Client: The target is an archaeal peptidyl-tRNA hydrolase: MNSADDEIKFVVVVRKDLGMGVGKIAGQVGHACSTVVWENPDRVANWFKYGNQKKAILKVQSESELIEIIKKAQAYGIITTIIRDAGKTQIEPNTMTCCGFGPDYSTKLDRLTGHLKLL

The starting nanobody, numbered sequentially along its chain, is: DVQLVESGGGLVQPGGSLRLSCAASGRTSGIYTMGWFRQAPGKAREFVVAITLRGTTNDAVSLEGRFTISRDNAKNTVYLQINSLRPEDTAVYYCASSNSYISFGGISAELFNYWGQGTLVTVSS

Consultant: All structures and binding changes here are computed predictions, not laboratory measurements.

Client: What does arginine in place of the nanobody's Ser103, in CDR3, do?

Consultant: It is predicted to boost binding greatly, and becomes the baseline. Serine already forms backbone hydrogen bonds with target Ile82 and Arg84. Arginine keeps that strand pairing and also reaches target Thr35, so its length probably helps.

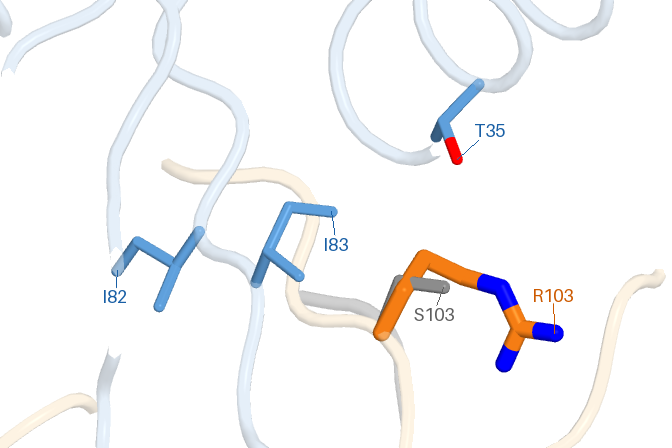
Arginine in place of Ser103 near target Thr35, Ile82 and Ile83, with the old side chain gray, the new one orange and target residues blue. Here and below, any dashes link polar atoms that lie close in one sampled model; the text goes by what most predictions agree on, which may be fewer bonds.

Client: And arginine in place of Tyr32 in CDR1, with leucine in place of Asn99 in CDR3?

Consultant: The pair is predicted to be helpful and carries forward. Leucine rests against target Gln74, as asparagine did. Position 32 trades a hydrogen bond to target Arg43 for a like charge nearby, and nanobody Thr56 loses its bond to target Glu39. These contacts don't explain the gain.

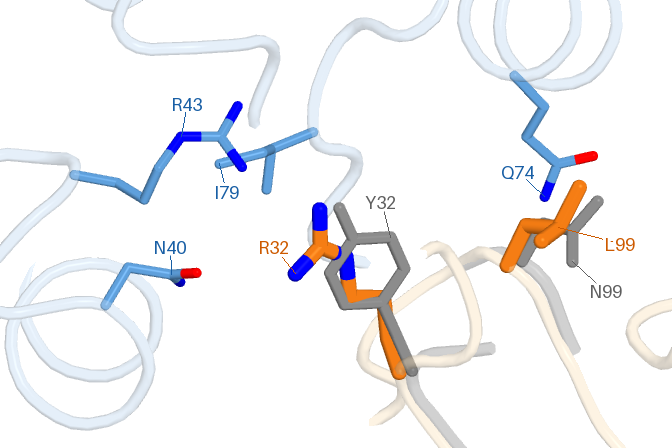
Arginine in place of Tyr32 and leucine in place of Asn99, with target Asn40, Arg43, Gln74 and Ile79.

Client: What about tyrosine in place of Thr52 in CDR2, plus phenylalanine in place of Tyr101 and serine in place of Gly106 in CDR3?

Consultant: This step is predicted to diminish binding, so the baseline stays. Hydrogen bonds vanish from position 52 to target Glu39, from 101 to target Asn40, and from the backbone of 106 to target Arg84. Any of these losses could outweigh the new contacts with target Thr35 and elsewhere.

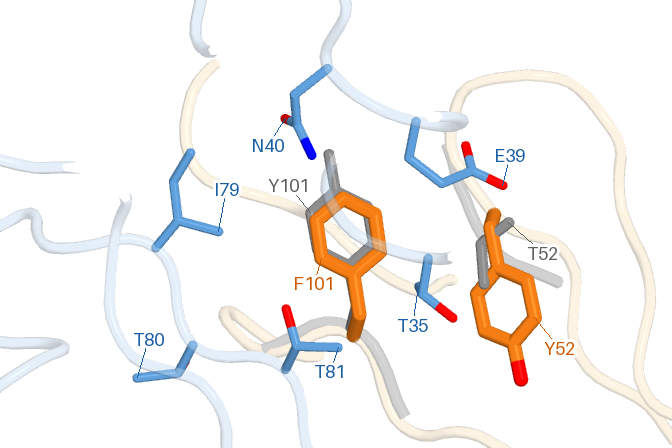
Phenylalanine in place of Tyr101 and tyrosine in place of Thr52, with target Thr35, Glu39, Asn40 and Ile79.

Client: Suppose we put tryptophan in place of Tyr101, arginine in place of Gly105 and leucine in place of Gly106?

Consultant: That is predicted to destabilize the complex severely, and is dropped. Tyr101 had nestled among target Glu39, Asn40, Ile79 and Thr81, with the glycines near target Asn94. The larger side chains may crowd the loop, but its placement is now too uncertain to tell.

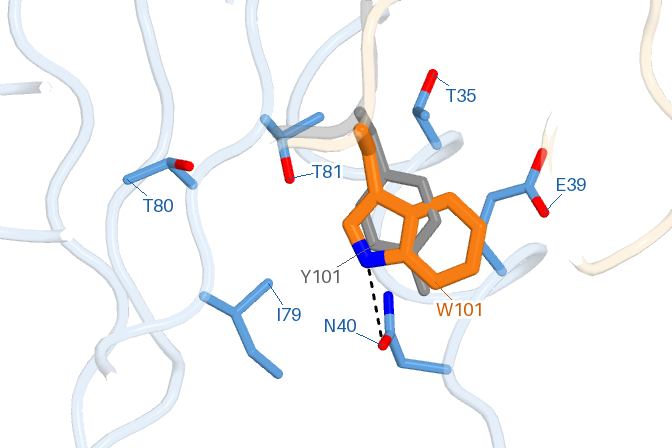
Tryptophan in place of Tyr101, with target Glu39, Asn40, Ile79 and Thr81.

Client: How about serine in place of Thr52, glutamate in place of Gly106 and proline in place of Ser108?

Consultant: Together they are predicted to stabilize the complex, and all join the baseline. Serine preserves the hydrogen bond to target Glu39, and glutamate the backbone bonds to target Arg84 and Asn94. Proline lies against that arginine, which Ser108 only grazed, and nanobody Arg103 gains target Ile83. Proline may also stiffen CDR3, though no swap can take sole credit.

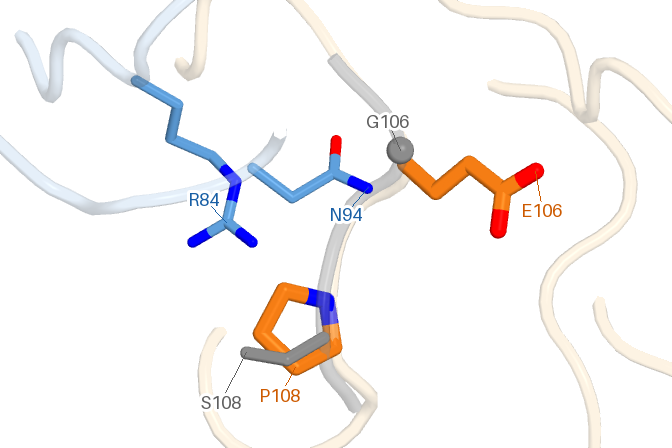
Glutamate in place of Gly106 and proline in place of Ser108, with target Arg84 and Asn94.

Client: What happens with histidine in place of Tyr101?

Consultant: It is predicted to be harmless but no better, so tyrosine stays. Histidine gives up target Ile79 while retaining the hydrogen bond to target Asn40 and the backbone pairing with target Thr80 and Ile82. A polar ring of modest size seems sufficient.

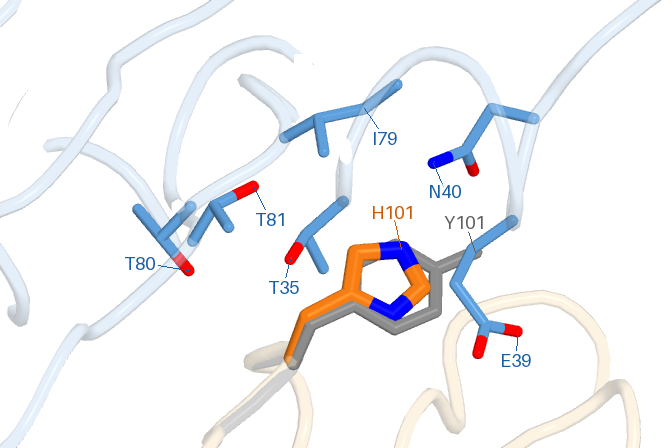
Histidine in place of Tyr101, with target Glu39, Asn40, Ile79 and Thr81.

Client: And aspartate in place of Ile102, in CDR3?

Consultant: Binding is predicted to diminish, and isoleucine stays. Aspartate still touches target Ile82 and adds a salt bridge to target Arg84, but nanobody Ser100 loses its packing against target Thr80 and Ile82. A nonpolar neighbor for that target isoleucine apparently matters more than the charge pair.

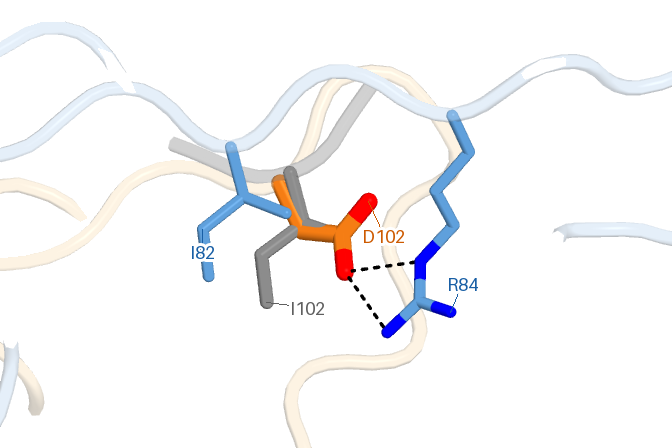
Aspartate in place of Ile102, with target Ile82 and Arg84.

Client: What of proline in place of Leu53, in CDR2?

Consultant: Predicted binding is essentially unchanged, as is the baseline. Both residues merely brush target Glu39, so there is probably little to lose.

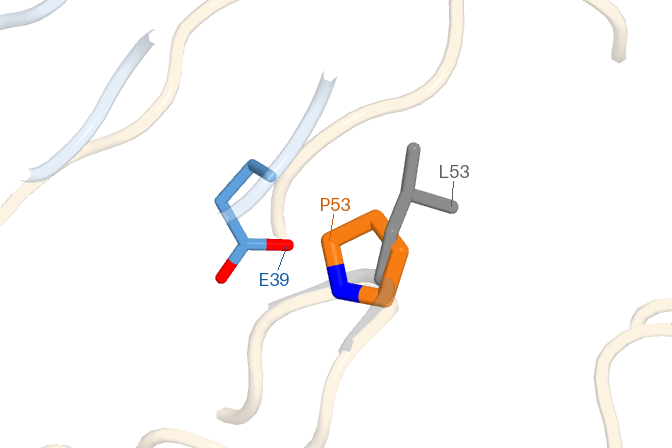
Proline in place of Leu53, with target Glu39.

Client: How do histidine in place of Arg103 and isoleucine in place of Leu111 fare in CDR3?

Consultant: They are predicted to be very harmful, and neither is kept. Histidine maintains the strand pairing but no longer reaches target Thr35, and nanobody Phe104 slips off target Ile83. Isoleucine retains leucine's contacts with target Ile82 and Met96. Given the earlier gain from arginine, position 103 is the likelier cause.

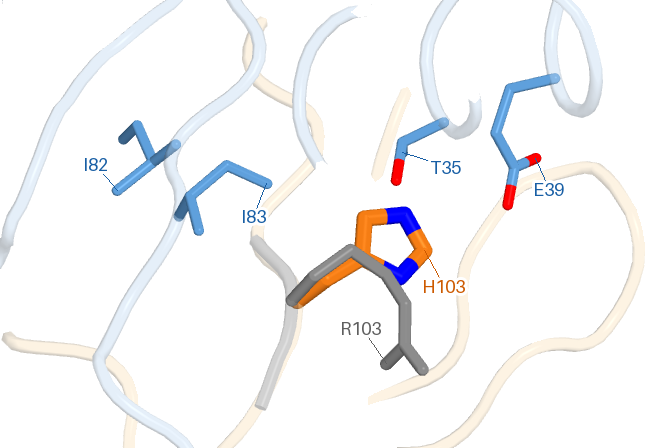
Histidine in place of Arg103, with target Thr35, Ile82 and Ile83.

Client: Within CDR3, what about arginine in place of both Ser98 and Leu99, with threonine in place of Ser100?

Consultant: This step is predicted to diminish binding sharply and is set aside. Threonine reproduces serine's hydrogen bonds to target Gln74 and Thr80. However, position 98 remains peripheral, Arg99 leaves target Gln74, and nanobody Arg103, Phe104 and Leu111 each lose a packing contact. The long, charged side chains may unsettle the loop.

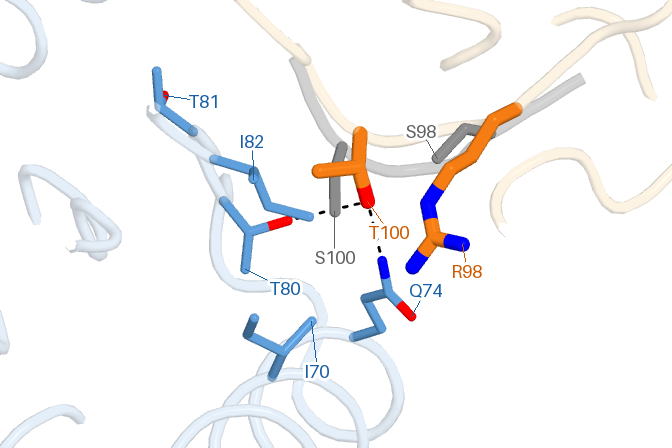
Threonine in place of Ser100 and arginine in place of Ser98, with target Ile70, Gln74 and Thr80.

Client: Consider tryptophan in place of Arg32, histidine in place of Arg54 in CDR2, and glutamine in place of Phe104 in CDR3.

Consultant: The complex is predicted to be strongly destabilized, so the baseline holds. Tryptophan spreads across target Val36, Glu39 and Ile79, but Arg32's hydrogen bond to target Asn40 goes, as do Arg54's to target Trp38 and Glu39. Glutamine abandons phenylalanine's packing against target His31, Ile83 and Ala86. The new contacts seem unable to compensate.

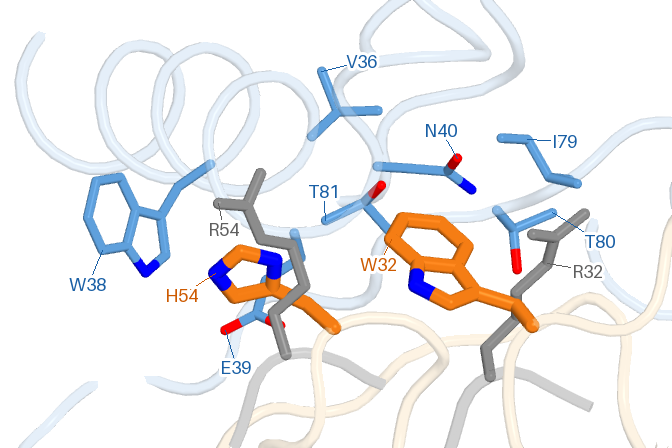
Tryptophan in place of Arg32 and histidine in place of Arg54, with target Val36, Trp38, Glu39, Asn40 and Ile79.

Client: And leucine in place of Phe104, alone?

Consultant: That swap is predicted to be highly harmful, so phenylalanine stays. Leucine holds target Ala86 but loses target His31 and Ile83. Being hydrophobic is apparently not enough, and the broad aromatic ring may be needed to span this patch.

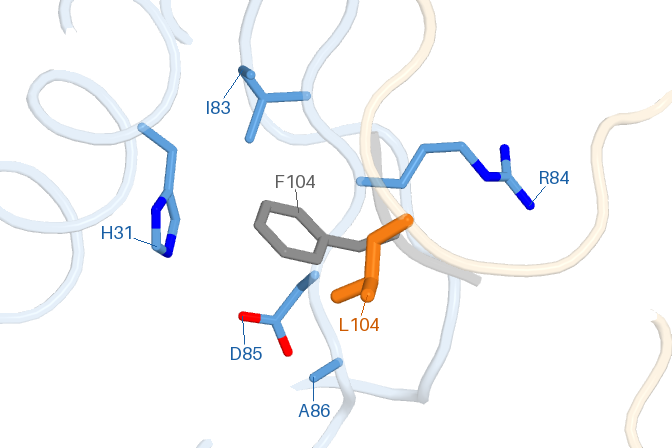
Leucine in place of Phe104, with target His31, Ile83 and Ala86.

Client: What if glutamine in place of Ser100 accompanies histidine in place of Tyr101?

Consultant: The combination is predicted to diminish binding and isn't adopted. Histidine again keeps its bond to target Asn40 and was tolerated alone, which points to glutamine. It seems too long to make serine's hydrogen bonds to target Gln74 and Thr80.

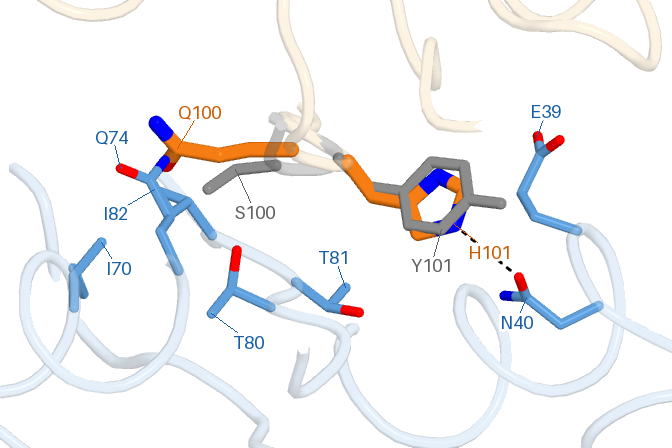
Histidine in place of Tyr101 and glutamine in place of Ser100, with target Asn40, Gln74 and Thr80.

Client: How about proline in place of Ala109, in CDR3?

Consultant: It is predicted to be neutral, and alanine stays. Neither residue makes lasting contact with the target.

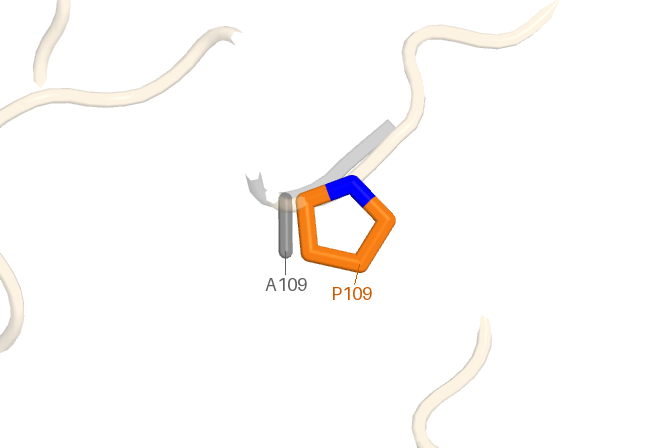
Proline in place of Ala109, with no target residue close enough to draw.

Client: And proline in place of both Leu53 and Ala109, with glutamate in place of Leu99?

Consultant: These are predicted to be harmless, without improving the baseline. The prolines remain peripheral, and glutamate leans on target Gln74 as leucine did, so position 99 apparently needn't be hydrophobic.

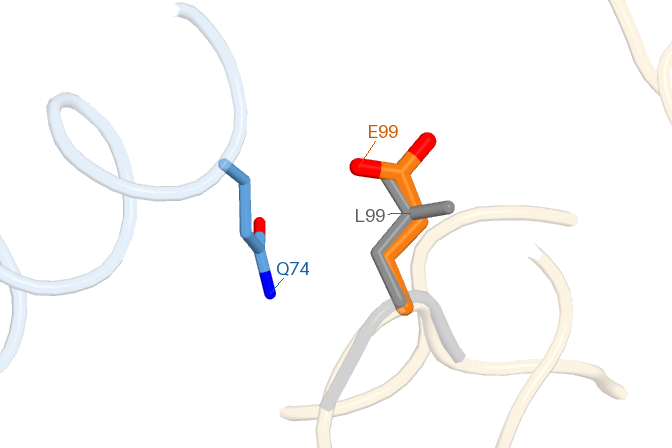
Glutamate in place of Leu99, with target Gln74.

Client: Which design is best overall?

Consultant: The one carrying Arg32, Ser52, Leu99, Arg103, Glu106 and Pro108. It has a confidently modelled interface and is predicted to bind far better than the start: DVQLVESGGGLVQPGGSLRLSCAASGRTSGIRTMGWFRQAPGKAREFVVAISLRGTTNDAVSLEGRFTISRDNAKNTVYLQINSLRPEDTAVYYCASSLSYIRFGEIPAELFNYWGQGTLVTVSS

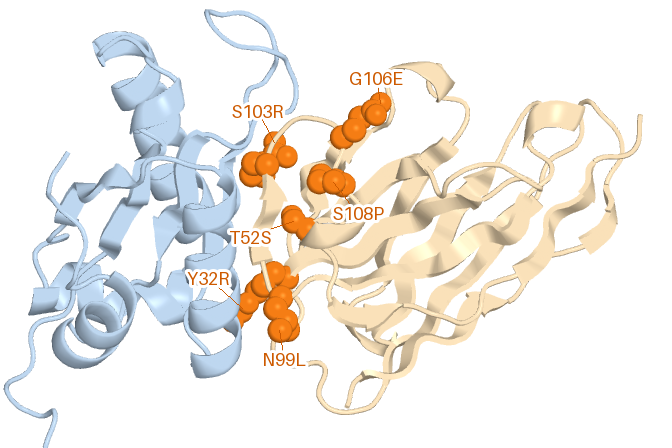
The final complex, with the target pale blue, the nanobody pale orange and side chains that differ from the start as orange spheres.

Client: So what does this target want?

Consultant: The predictions favor a CDR3 that pairs its backbone with the target strand from Thr80 to Arg84. Along the nanobody, they favor a small hydroxyl residue at 100, a polar ring at 101, a nonpolar residue at 102, arginine's reach at 103 and phenylalanine at 104. In CDR2, Ser52 and Arg54 supply hydrogen bonds around target Trp38 and Glu39, while nanobody Pro108 and Leu111 cover target Arg84, Ile82 and Met96. Nanobody positions 53 and 109 tolerate proline.

They disfavor shrinking 103 or 104, putting aspartate at 102 and probably lengthening 100. Several bulky swaps at once in CDR3 also look risky, and a new salt bridge need not repay disturbed packing.